# Fitting a helical minibinder to Rhizobium RepC

The surface this binder covers on RepC, a replication initiation protein from Rhizobium, is mostly helical. Phenylalanines, alanine and methionine give it a nonpolar middle, with acidic residues at one edge and arginines and a lysine around the rim.

Target sequence: SLNAGDLGTACPDAMEFIGDVRSDRDLIMGVSRMRGAFGVSASGWEEATREIGALCASATLVYVVQMQTRPAPGSDPIKNAGGYFRAMVRLIKAGQVDLPREIFKMKTVHL

Starting binder, a 72-residue design with three helices: DARREAARRLYELAREFLEAVGPRLSDRVLLAFLRFLRDALERGEADEDFYRNVREFVDEERAEQRAERAAR

Folding the sequences together gives this model.
Amino acid sequence: SLNAGDLGTACPDAMEFIGDVRSDRDLIMGVSRMRGAFGVSASGWEEATREIGALCASATLVYVVQMQTRPAPGSDPIKNAGGYFRAMVRLIKAGQVDLPREIFKMKTVHL
Amino acid sequence: DARREAARRLYELAREFLEAVGPRLSDRVLLAFLRFLRDALERGEADEDFYRNVREFVDEERAEQRAERAAR
Repeated sequence: SLNAGDLGTACPDAMEFIGDVRSDRDLIMGVSRMRGAFGVSASGWEEATREIGALCASATLVYVVQMQTRPAPGSDPIKNAGGYFRAMVRLIKAGQVDLPREIFKMKTVHL
Repeated sequence: DARREAARRLYELAREFLEAVGPRLSDRVLLAFLRFLRDALERGEADEDFYRNVREFVDEERAEQRAERAAR
């Protein structure tokens, strides 16, 4: 399951943009504020929240921004965050990406 | 030319973003953001929608900061 604590550990750089987060609502609102800075349109955001839910969409963008800011070892940098975000949303909806598992893996990168 | 003007607009907006948000960002995150902006310009992705989105973020951040000061 996804929560702000796990995101704070796994995605500390991305969480800096959001600020202080005390609840799922704080996370969702904070991410919606930053989405445009990383190339995610209002319509793309609305579609993502409709398809996989607001919390999952928020965690997805946080993950993408973290990967773009500090890539995992051996990973290529993401140069198109908006495109990567849309691709991730499609894979999550299709059941082909386990976002909680990907978040867990990121926690070990920053130790 | 048009590319030089787009670059100027982007740098002006980035400066406002950094003034409003920068004090709470680490150097790593600030540098990553500047790289994101450079990459967006190179791809021609710095369009009117992009500028509006970043402006809205800056405005919301400043409004939140004003509300925090007023609550004290």

All structures here were modeled, and every binding outcome is a prediction drawn from those models. Each mutant changed one binder residue and was compared with the baseline, the best design up to that point.

## The second and third helices

The first mutant put V to L at position 29 on the binder, and predicted binding fell far below the baseline. V29, in the second helix, had nestled against the target's D13, E16 and F17. With leucine, the model could not place the binder reliably, suggesting little room for a longer side chain.

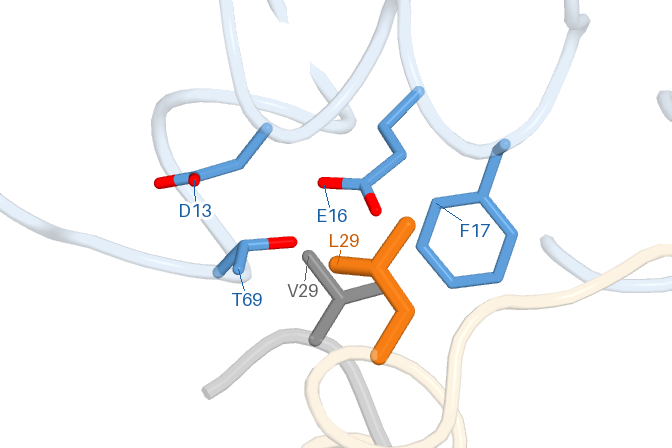
V to L at position 29, with the old side chain gray, the new one orange, and target D13, E16, F17 and T69 blue. These views use one predicted model apiece and draw its polar contacts as dashes; a bond that most other predictions lack is treated as absent in the text.

For N to W at position 53, the model expected binding to fall. This third-helix asparagine had lain against target G36, and the mutant had no dependable pose. A glycine lets a helix approach closely, so tryptophan's large ring probably did not fit.

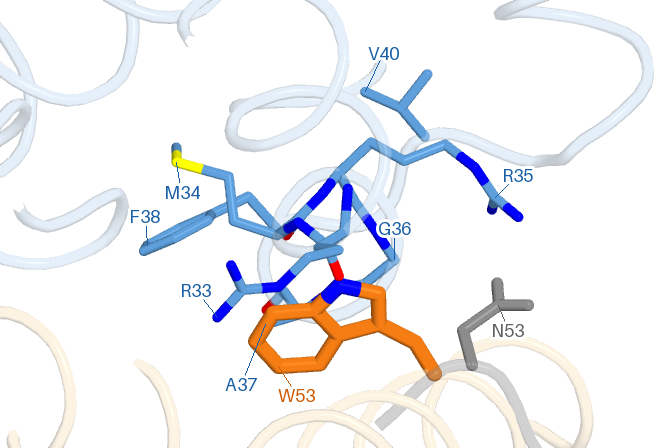
N to W at position 53, laid onto the earlier pose, beside target R33 through F38 and V40.

The takeaway for R to Q at position 43 was that predicted binding held steady. In the second helix, R43 had hydrogen-bonded to the backbone of target K79, whereas glutamine only grazed that residue. The bond apparently contributed little.

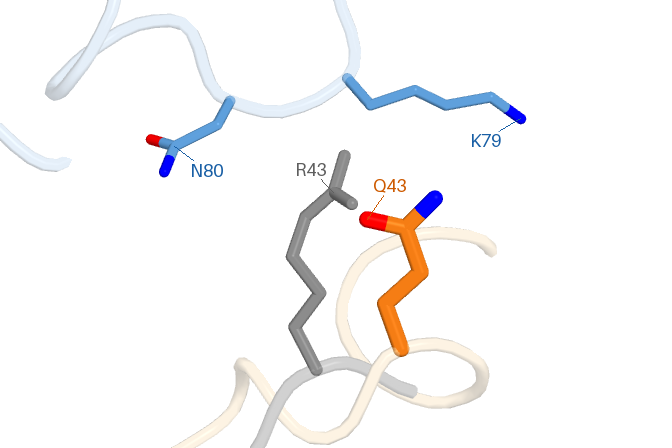
R to Q at position 43, with target K79 and N80.

Relative to the baseline, E to D at position 61 left the modeled association about the same. The shorter acid lost the third helix's E61 salt bridge to target R33, and binder R24 slipped off the side of target F17. Binder E64 also paired with R33 in the baseline, which may have made E61 dispensable.

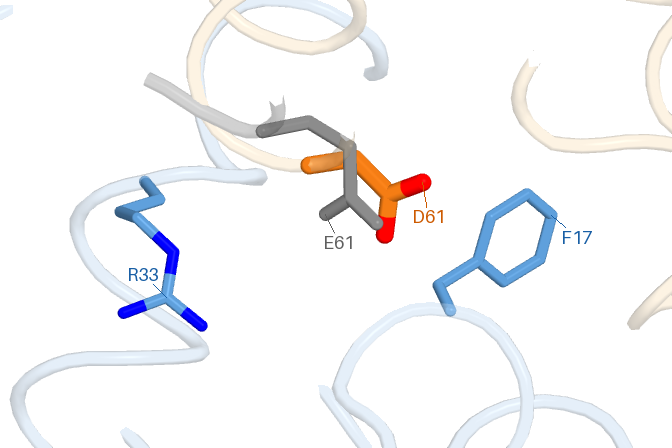
E to D at position 61, with target F17 and R33.

V to R at position 29 was expected to weaken binding severely. Arginine might seem a good partner for the target's acidic D13 and E16, but no convincing complex emerged. Its length and charge probably suited valine's close quarters against target F17 poorly.

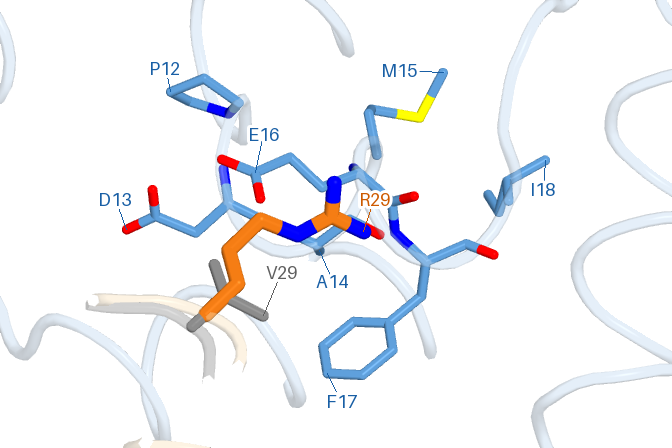
V to R at position 29, laid onto the earlier pose, beside target P12 through I18.

My read of the prediction for E to I at position 56 was no real difference. The third-helix glutamate had only brushed target R35, and isoleucine made no lasting contact, so there was little to lose. Binder R24 again stopped leaning on target F17.

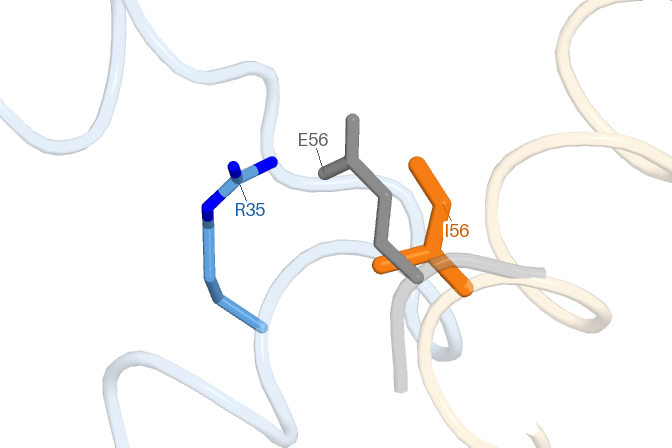
E to I at position 56, with target R35.

With R to A at position 43, predicted binding was flat against the baseline. Alanine gave up the hydrogen bond to target K79 and made no stable contact in its place. Like glutamine, it suggested that arginine was optional here.

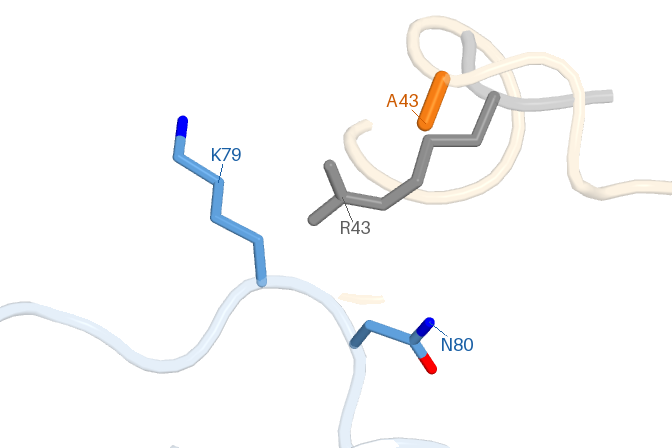
R to A at position 43, with target K79 and N80.

For V to I at position 29, the model expected binding to drop sharply. Isoleucine keeps valine's branching and adds just one carbon, yet the binder could no longer be placed with confidence. All three replacements were larger than valine, pointing to a strict size limit against target D13, E16 and F17.

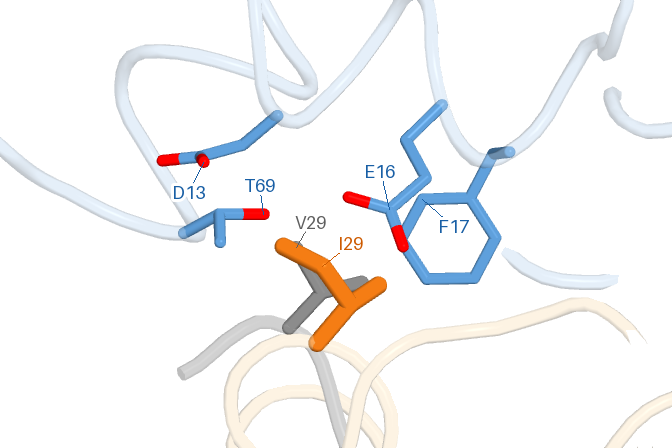
V to I at position 29, with target D13, E16, F17 and T69.

The takeaway for D to E at position 49 was essentially unchanged binding in the model. The aspartate, early in the third helix, had no consistent target contact. Glutamate reached just far enough to skim target S41 and A42, while binder R24 lost its packing against target F17.

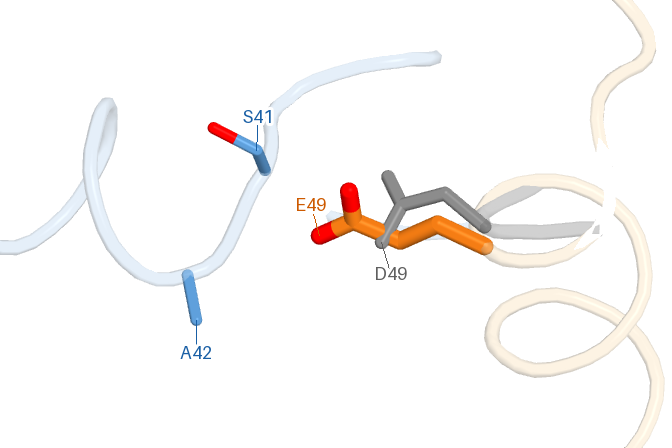
D to E at position 49, with target S41 and A42.

Relative to the baseline, A to M at position 40 greatly strengthened the predicted association. Neither residue at this second-helix position touched the target consistently. Elsewhere, binder E45 gained a hydrogen bond to target N80, and binder R24 stopped resting on target F17. Methionine may have settled the helix and following loop, but the contacts don't explain so large a gain. This mutant became the baseline.

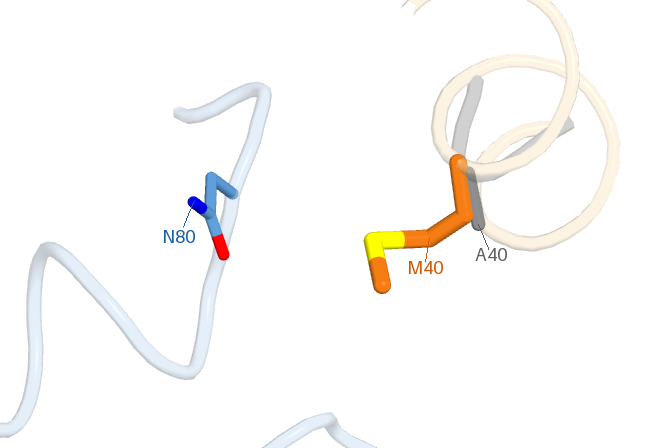
A to M at position 40, with target N80.

## The first loop and the flanking helices

S to D at position 26 was expected to weaken binding drastically. In the loop between the first two helices, S26 had hydrogen-bonded to target E16 through both backbone and side chain. The mutant yielded no trustworthy pose, probably because aspartate replaced a hydrogen-bond donor with a negative charge facing another acid.

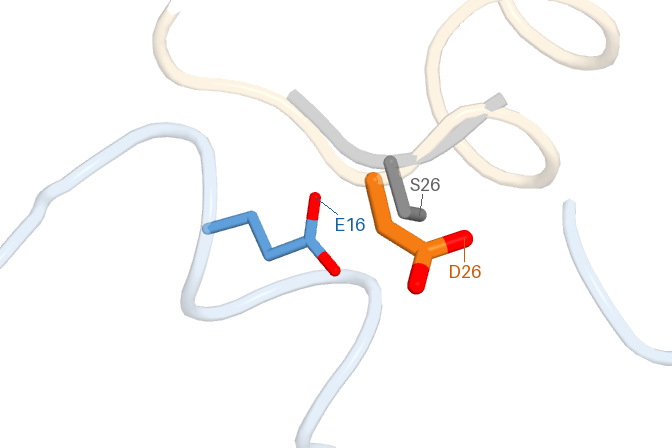
S to D at position 26, laid onto the earlier pose, beside target E16.

My read on R to M at position 24 was a likely loss in predicted affinity. At the end of the first helix, R24 had hydrogen-bonded to the backbone of target E16 and F17. Methionine lay against that phenylalanine but could not supply those bonds, and nonpolar contact seemed a poor substitute.

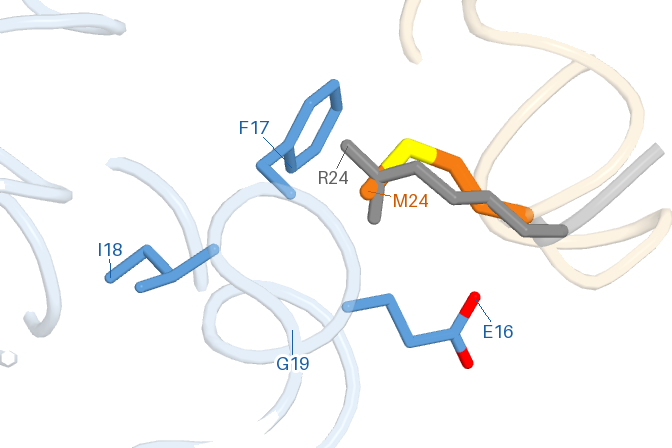
R to M at position 24, with target E16, F17, I18 and G19.

With E to Y at position 61, predicted binding went down. In this baseline the glutamate only grazed target R33, and tyrosine made just glancing contact with target F17. Binder F17 and F57 gained packing against target F17 and R33, respectively, but binder R24 lost its backbone hydrogen bonds. Since aspartate had been tolerated earlier, the ring's bulk was a likelier culprit than the missing glutamate.

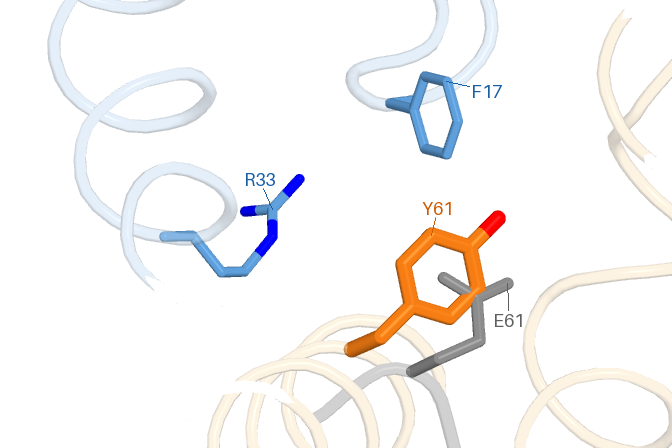
E to Y at position 61, with target F17 and R33.

For V to F at position 54, the model expected binding to fall. Both residues sat against target A37 from the third helix. Binder N53 and E56 gained polar contacts with target R35, and the F17 residues of the two chains met. However, binder E45 lost its bond to target N80, and binder F57 left target F17. The larger ring may have shifted the helix unfavorably.

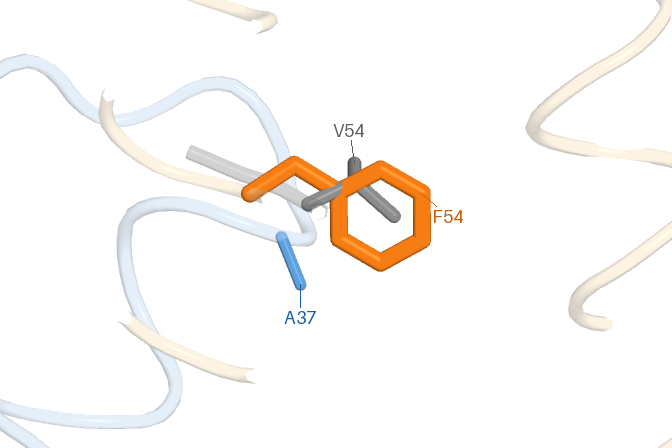
V to F at position 54, with target A37.

The takeaway for R to Q at position 28 was that predicted binding deteriorated. Near the start of the second helix, R28 had formed a salt bridge with target D13 and lain along target T69 and R70. Glutamine scarcely reached any of them. That bridge and packing apparently outweighed the repulsion between the two arginines.

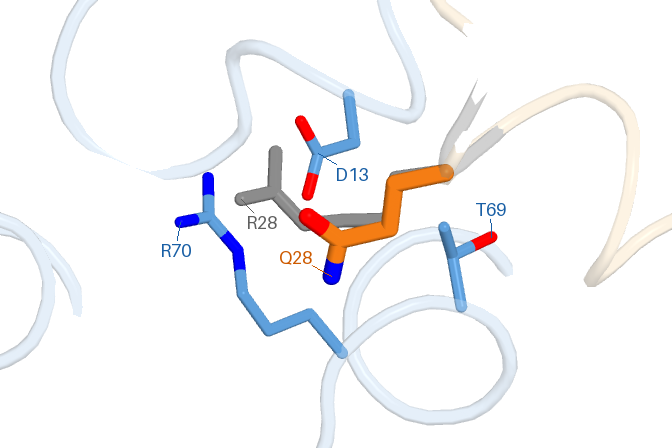
R to Q at position 28, with target D13, T69 and R70.

## The aromatic center and its edges

Relative to the baseline, F to Y at position 33 strengthened the modeled association. The second-helix ring kept its place against target F17, A37 and F38, and the tyrosine added a hydrogen bond to the backbone of A37. Binder F17, D39 and M40 also gained contact with target F17, K79 and N80, respectively, while binder E60 left target R33. Adding a polar anchor without sacrificing packing plausibly explained the gain. This mutant became the baseline, with M40 retained.

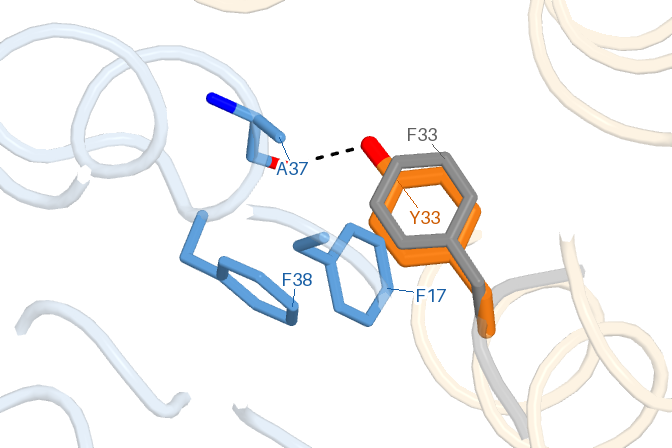
F to Y at position 33, with target F17, A37 and F38.

R to K at position 43 was expected to leave binding as it was. Arginine now simply rested against target K79, and lysine touched it more lightly. This rim position had proved indifferent to both length and charge.

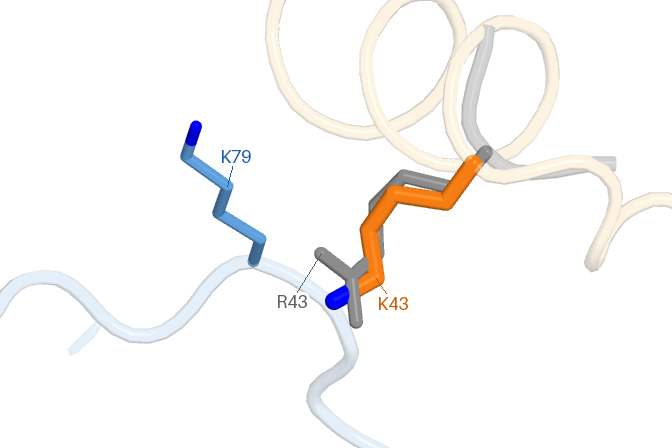
R to K at position 43, with target K79.

My read on L to Y at position 25 was a probable loss in computed affinity. Like leucine, tyrosine sat against target E16 and F17 from the first loop. Binder R28 gained contact with target T69, and binder E60 a salt bridge to target R33. But binder R24 lost its backbone hydrogen bonds and M40 left target N80, suggesting that the bigger ring displaced its neighbors.

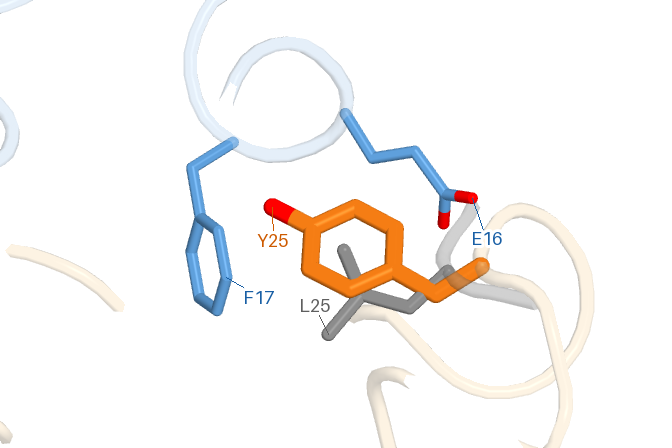
L to Y at position 25, with target E16 and F17.

With F to L at position 57, predicted binding was down. From the third helix, F57 had covered target R33, M34 and A37, while leucine merely brushed A37. Binder R28 and F50 picked up contact with target T69 and A37, respectively, but binder F17, D39 and M40 lost their target packing. Leucine was probably too small to span this patch.

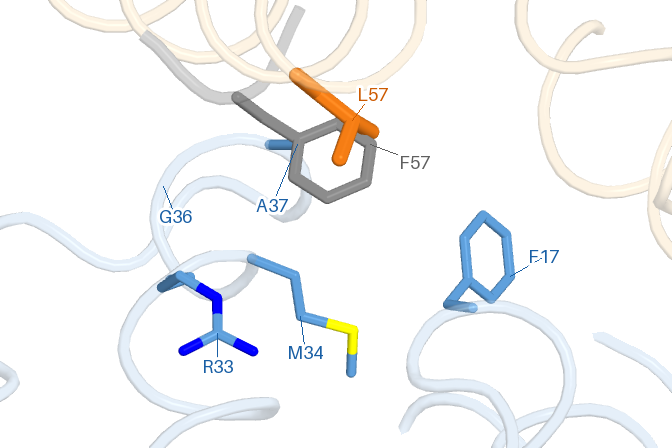
F to L at position 57, with target R33, M34, A37, F17 and G36.

## The interface as a whole

The best design combined A to M at position 40 with F to Y at position 33. It had a confidently modeled interface and was predicted to bind far better than the start.

Final binder: DARREAARRLYELAREFLEAVGPRLSDRVLLAYLRFLRDMLERGEADEDFYRNVREFVDEERAEQRAERAAR

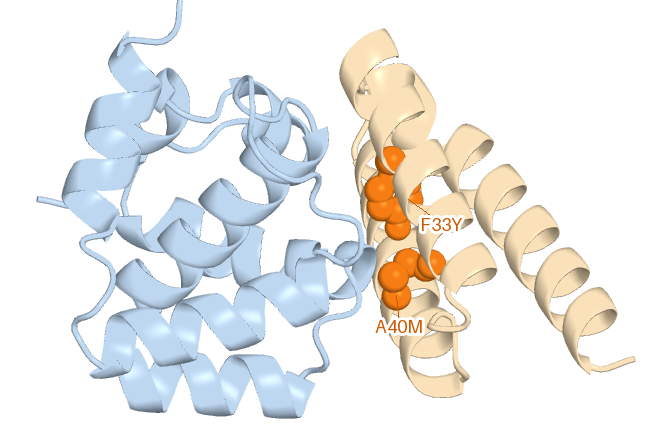
The final complex, with the target pale blue, the binder pale orange, and the side chains that differ from the start as orange spheres.

Around target D13, E16 and F17, the predictions favored a close fit: valine at binder position 29, leucine at 25, serine at 26 to hydrogen-bond with E16, and arginines at 24 and 28 to reach the target backbone and D13. Over target M34, A37 and F38, they favored aromatic rings, with tyrosine at 33 adding a backbone hydrogen bond and phenylalanine at 57 providing breadth. Methionine at 40, near target N80, was strongly preferred to alanine, though the reason remained uncertain.

Binder positions 43, 49 and 56 tolerated the changes tried. The predictions argued against anything larger than valine at 29, an acid at 26, and bulky rings at 25, 53, 54 or 61.